Side-chain replacements in a minibinder for a YopX domain protein

The target is a YopX protein domain-containing protein.

Target sequence: MNREILFRAKHIHTIPDNEHLNGTWAHGYLSDKDYIYDKSLEGEFLVDENTICQYTGLHDKNGKRIWENDILMCHDNPKDLVKAVFGEFNVIEVESEEVIDSVIGWHYEVIPTDELSKCEPFCYSMPLTDTYIKLNEMEVVGNVFDNPKLLEEENVHGTD

Starting binder sequence: MKKFYVRYGNLIMSEEKFEEIVEKQLKILEKLKEEGNEDDFELLFNRFKSFLKFSKFRGVEEEQ

All structures and outcomes here come from computational prediction, with no affinity measured.

Problem 1. How does L11Y+K17N+L43I compare with the starting binder, which is the reference until another design surpasses it?

Solution. The calculation disfavors it and cannot place the binder reliably. In the reference, binder Leu11 lies against target Val94, Tyr124 and Met126, Lys17 forms a salt bridge with target Glu120, and Leu43 meets target Lys79 and Asp80. Tyrosine may crowd the first site and asparagine lacks the charge for the second, but neither effect is isolated.

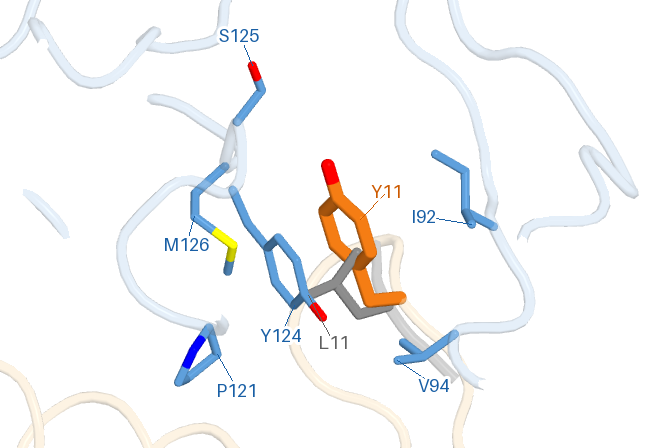
L11Y beside target Val94, Tyr124 and Met126, with the old side chain gray, the new one orange and target residues blue. These views use one predicted model apiece and draw its polar contacts as dashes; the text counts only contacts that most of the models share.

Problem 2. What does Q25L do in the binder's first helix?

Solution. The modelled interface improves, making this the reference. Binder Gln25 touched target Phe122 and hydrogen-bonded to the backbone of target Glu120. Leucine keeps only the Phe122 contact, suggesting that a nonpolar neighbor for this ring matters more than the bond. Binder Arg47 also loses its links to target Asp114 and Ser117.

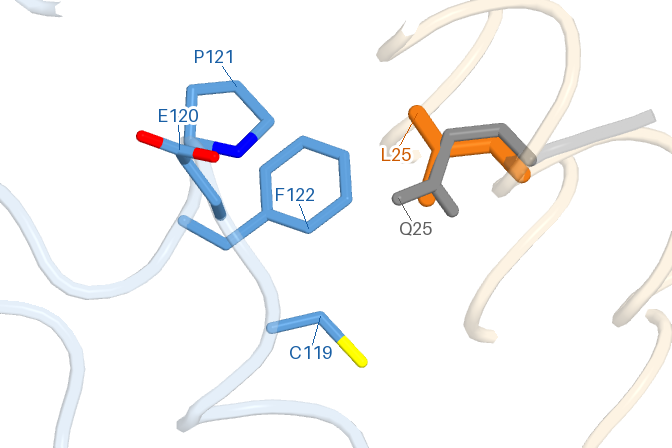
Q25L with target Glu120, Pro121 and Phe122.

Problem 3. How does I12V+R47Q fare?

Solution. It is disfavored. Binder Val12 retains the backbone hydrogen bonds to target Ile92 and Val94, while exchanging contact with target Val91 for Ile100. In the binder's second helix, Gln47 still reaches target Phe122 but gives up arginine's salt bridge to Asp80. That loss is a plausible cause, though Val12 may contribute.

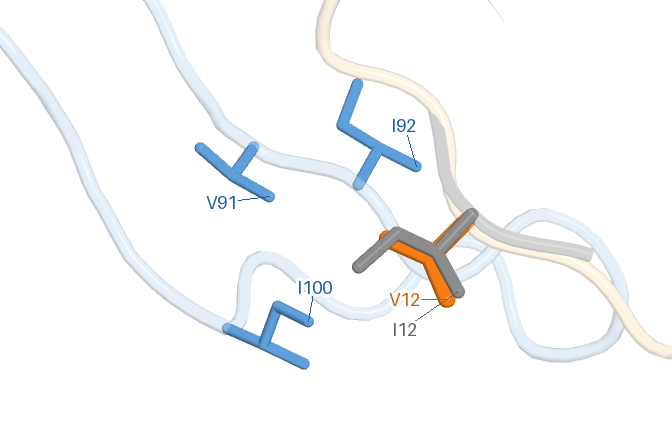
I12V with target Val91, Ile92 and Ile100.

Problem 4. What follows from R7G+N10V+F54A?

Solution. The calculation favors the combination, and all three replacements carry forward. In the binder's loop, Gly7 gains a backbone hydrogen bond to target Tyr132 as Gly9 loses one, and Tyr8 shifts from target Pro121 and Met126 to Pro127 and Thr129. Binder Val10, a good strand former, keeps its backbone pairing with target Ile92 and sits against nonpolar Phe89 and Pro127. Binder Ala54 retains target Tyr132 but loses Leu135. The credit cannot be divided.

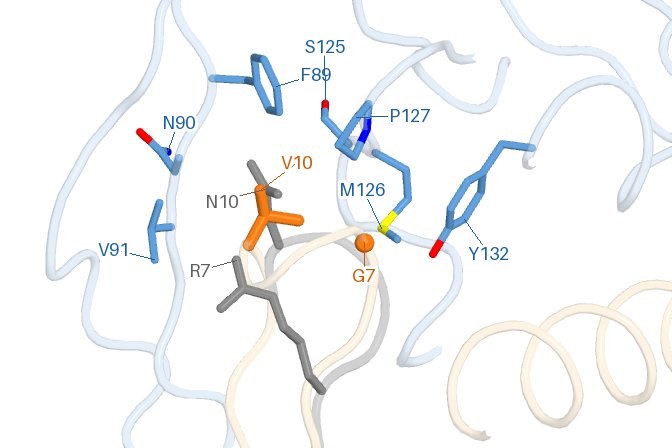
N10V and R7G with target Phe89, Pro127 and Tyr132.

Problem 5. What is the effect of F48L?

Solution. The modelled interface is essentially unchanged, so the reference stands. Either side chain, on the binder's second helix, only grazes target Phe122, suggesting little need for a ring here.

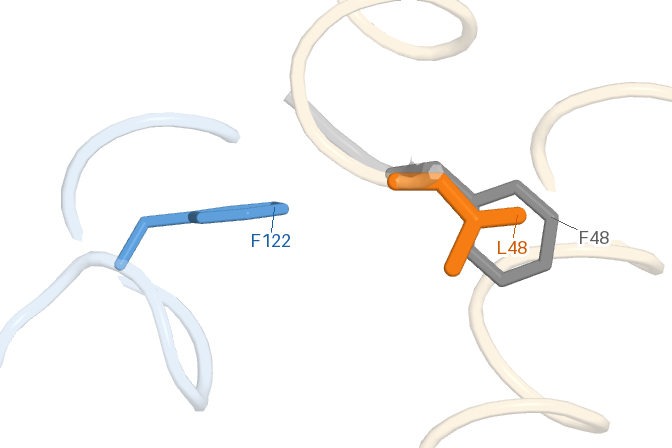
F48L near target Phe122.

Problem 6. How does V6F+F57I compare?

Solution. This step is favored and becomes the reference. Phe6, in the binder's first strand, merely brushes target Met126 and Tyr132, as valine did. Binder Ile57 makes only glancing contact with target Thr131 and Tyr132, whereas phenylalanine rested on Thr131 and Leu135. These contacts do not explain the gain.

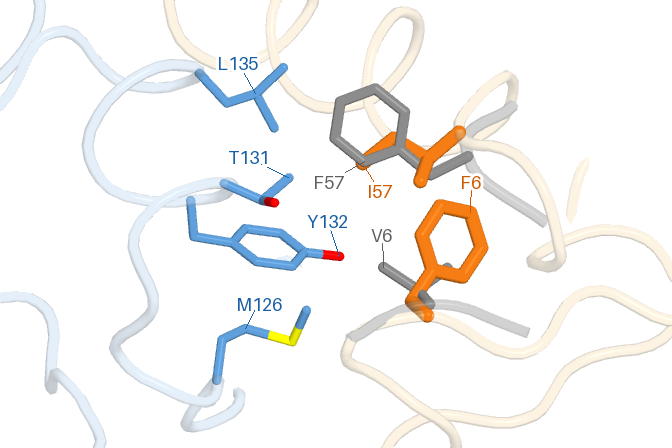
F57I and V6F with target Met126, Thr131, Tyr132 and Leu135.

Problem 7. What happens with R58F, late in the binder's second helix?

Solution. The modelled interface improves, and Phe58 joins the reference. Arginine had no consistent partner on the target, but phenylalanine settles against target Tyr132, probably giving that ring useful nonpolar cover. Binder Val10 also gains target Met126, and binder Ile57 gains target Leu135.

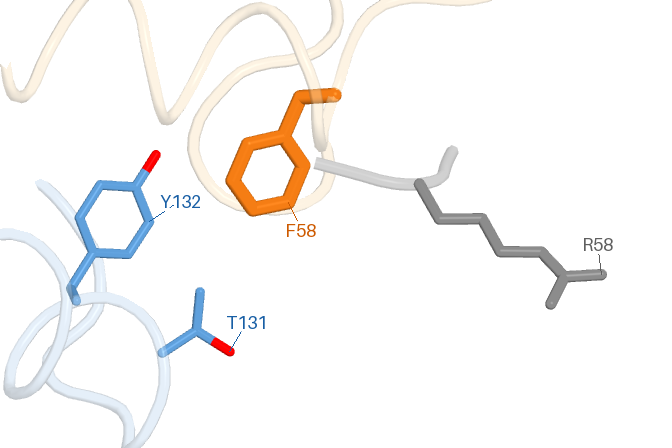
R58F with target Thr131 and Tyr132, the old binder superimposed on the new pose.

Problem 8. Where does M13Q+L44M+R47G lead?

Solution. The modelled interface deteriorates sharply, leaving no trustworthy binding position. In the reference, binder Met13 covers target Val94, Leu44 meets target Leu116 and Phe122, and Arg47 pairs with target Asp80. Glycine removes that salt bridge and may loosen the helix, a likely but unproven cause given the accompanying replacements.

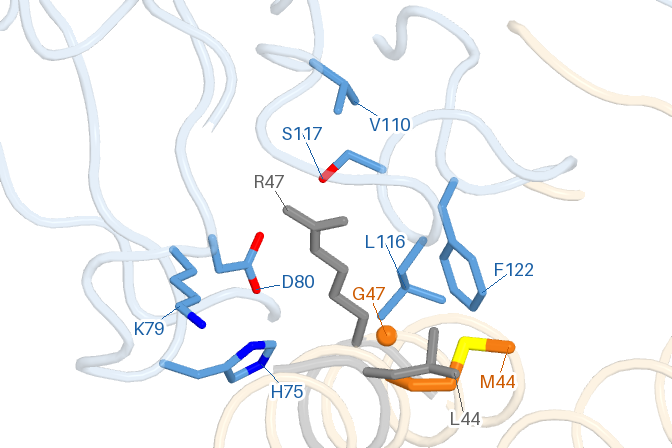
R47G and L44M with target Asp80, Leu116 and Phe122.

Problem 9. What does L11I do in the binder's second strand?

Solution. The calculation is about indifferent, and Leu11 stays. Isoleucine keeps target Ile92, Tyr124 and Met126 while losing Val94. This nonpolar patch appears to tolerate different branching at the same size.

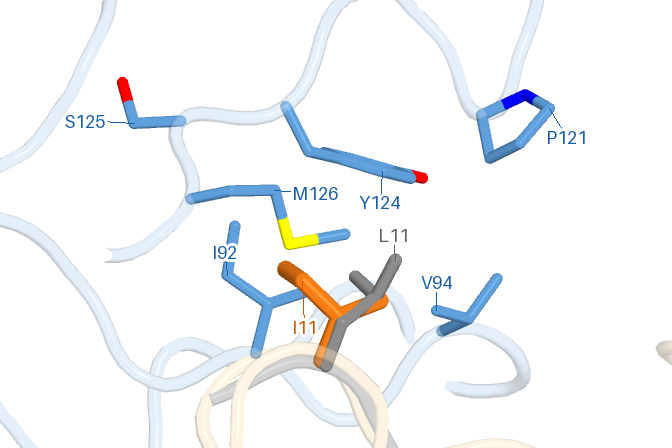
L11I with target Ile92, Val94, Tyr124 and Met126.

Problem 10. How does L11F+K17R+F51Y fare?

Solution. It is strongly disfavored, and the binder's placement becomes uncertain. Phe11 adds bulk at the patch around target Tyr124, Arg17 enlarges the binder side chain beside target Val94 and Glu95, and Tyr51 adds a hydroxyl where phenylalanine met target Pro121 and Phe122. Together with the first step, this suggests that binder position 11 lacks room for a ring, although neither step tests that alone.

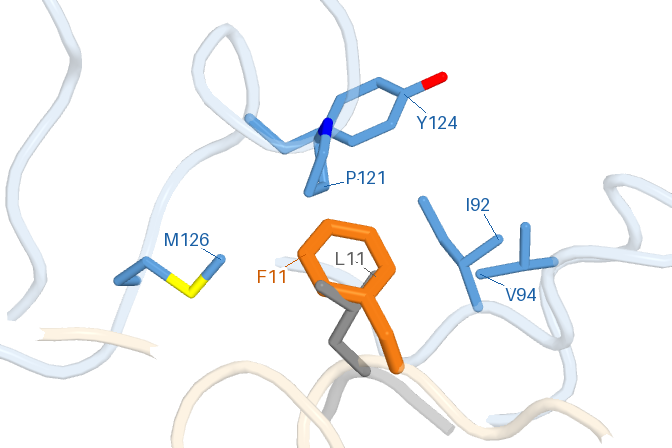
L11F with target Val94, Tyr124 and Met126.

Problem 11. What is the result of I12L?

Solution. The modelled interface deteriorates. Binder Leu12 keeps the backbone bonds to target Ile92 and Val94 and even adds contact with Ile100, so the contacts offer no explanation. Isoleucine's branching near the backbone may suit this strand better, though branching alone may not suffice, since valine also appeared in a disfavored step.

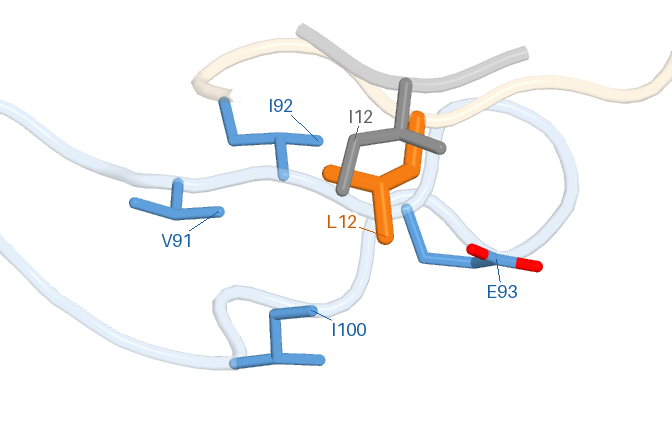
I12L with target Val91, Ile92 and Ile100.

Problem 12. How does V10Q+F51I compare?

Solution. The calculation disfavors the pair. Polar binder Gln10 keeps target Phe89 and Pro127 but loses Val91 and Met126, while binder Ile51 keeps target Pro121 but loses Phe122. Binder Tyr8 also loses its Tyr132 contact and Thr129 hydrogen bond on the target. Thinner nonpolar coverage at either site could be responsible.

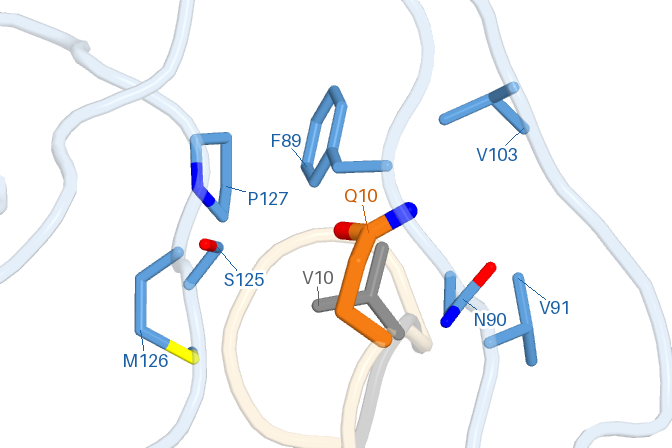
V10Q with target Phe89, Val91, Met126 and Pro127.

Problem 13. What comes of S14R+K17Y?

Solution. This step is disfavored. Binder Arg14 turns serine's hydrogen bond with target Glu95 into a salt bridge. Tyr17 retains lysine's contacts with target Val94 and Glu95 and adds a hydrogen bond to Glu120. These gains leave the outcome unexplained, although binder Leu11 does lose target Ile92.

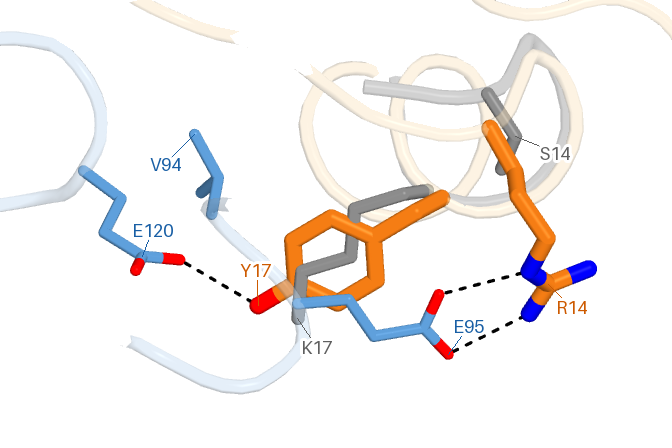
K17Y and S14R with target Val94, Glu95 and Glu120.

Problem 14. What does F6A+I12L+I57M do?

Solution. The modelled interface deteriorates greatly. Binder Ala6 loses the light touch on target Met126 and Tyr132, Leu12 adds target Glu93 and Ile100, and Met57 trades target Leu135 for Thr131. Binder Gly7 also loses its bond to target Tyr132. Since I12L alone cost less, the other replacements probably add harm, perhaps by unsettling the binder around Tyr132.

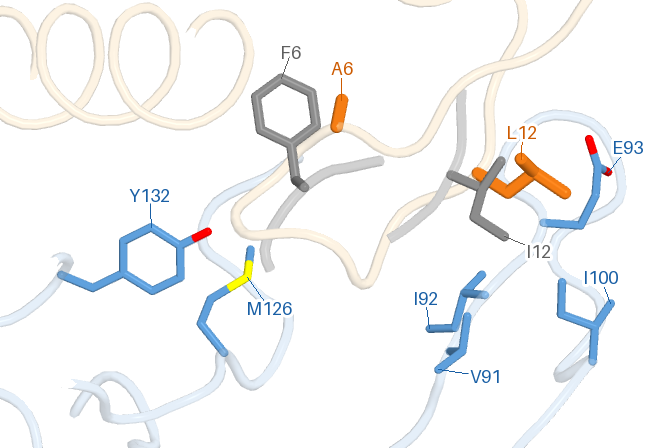
I12L and F6A with target Ile92, Glu93, Ile100, Met126 and Tyr132.

Problem 15. How does L11M fare?

Solution. The calculation finds little difference, and the reference is kept. Binder Met11 retains target Val94, Tyr124 and Met126, exchanging Ile92 for Pro121. A flexible nonpolar chain seems to serve about as well as leucine.

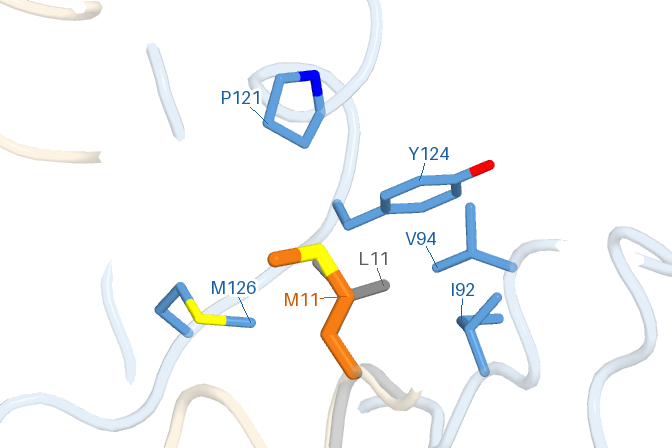
L11M with target Ile92, Val94, Pro121, Tyr124 and Met126.

Problem 16. What follows from E42D+N46D in the binder's second helix?

Solution. The modelled interface holds level, so neither replacement is retained. Asp42 just brushes target Asn77, where glutamate had no lasting contact, and Asp46 meets target His75 as asparagine did. The added charge brings no evident benefit.

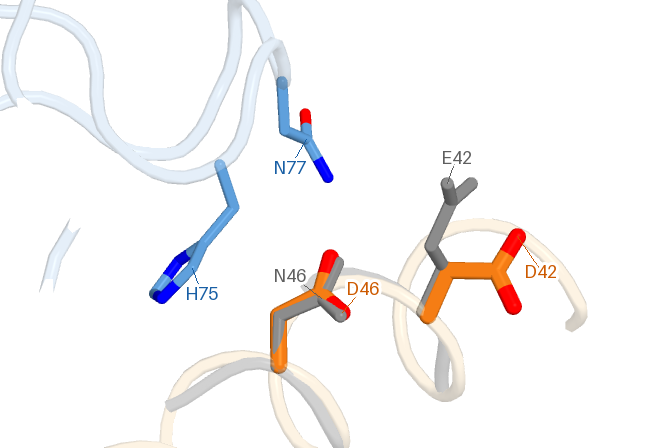
N46D and E42D with target His75 and Asn77.

The best design is the reference from step 7, carrying V6F+R7G+N10V+Q25L+F54A+F57I+R58F. Its interface is confidently predicted, and the calculation strongly favors it over the start.

Final binder sequence: MKKFYFGYGVLIMSEEKFEEIVEKLLKILEKLKEEGNEDDFELLFNRFKSFLKASKIFGVEEEQ

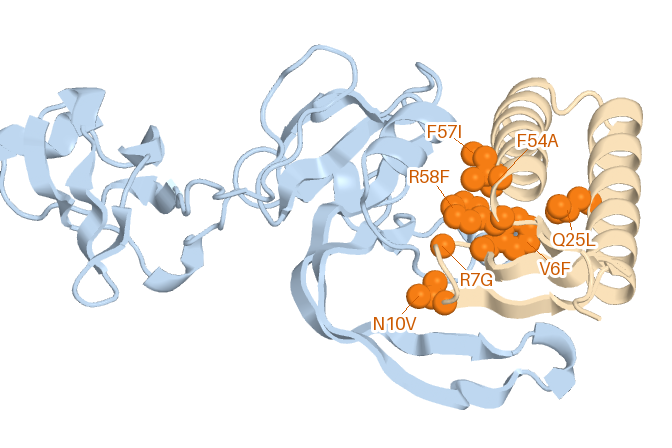
The final complex, with the target pale blue, the binder pale orange and side chains that differ from the start as orange spheres.

For this target, the predictions favor a binder strand whose backbone, at positions 10 and 12, pairs with target Ile92 and Val94. They prefer isoleucine at 12 and accept leucine, isoleucine or methionine at 11, against target Tyr124 and Met126. Valine at 10 appears to suit the nonpolar surface around target Phe89.

The clearest individual gains come from nonpolar cover for the target's aromatic rings: binder Leu25 on Phe122 and binder Phe58 on Tyr132. The favored design also surrounds Phe122 with binder Leu44 and Phe51, bonds the binder's Gly7 backbone to Tyr132, and holds target Asp80 and Glu95 with binder Arg47 and Ser14, respectively.

The predictions argue against leucine at binder position 12. More tentatively, because the evidence comes from combined replacements, they discourage rings at 11, glutamine at 10, alanine at 6, larger side chains at 14 and 17, and loss of the positive charge at 47.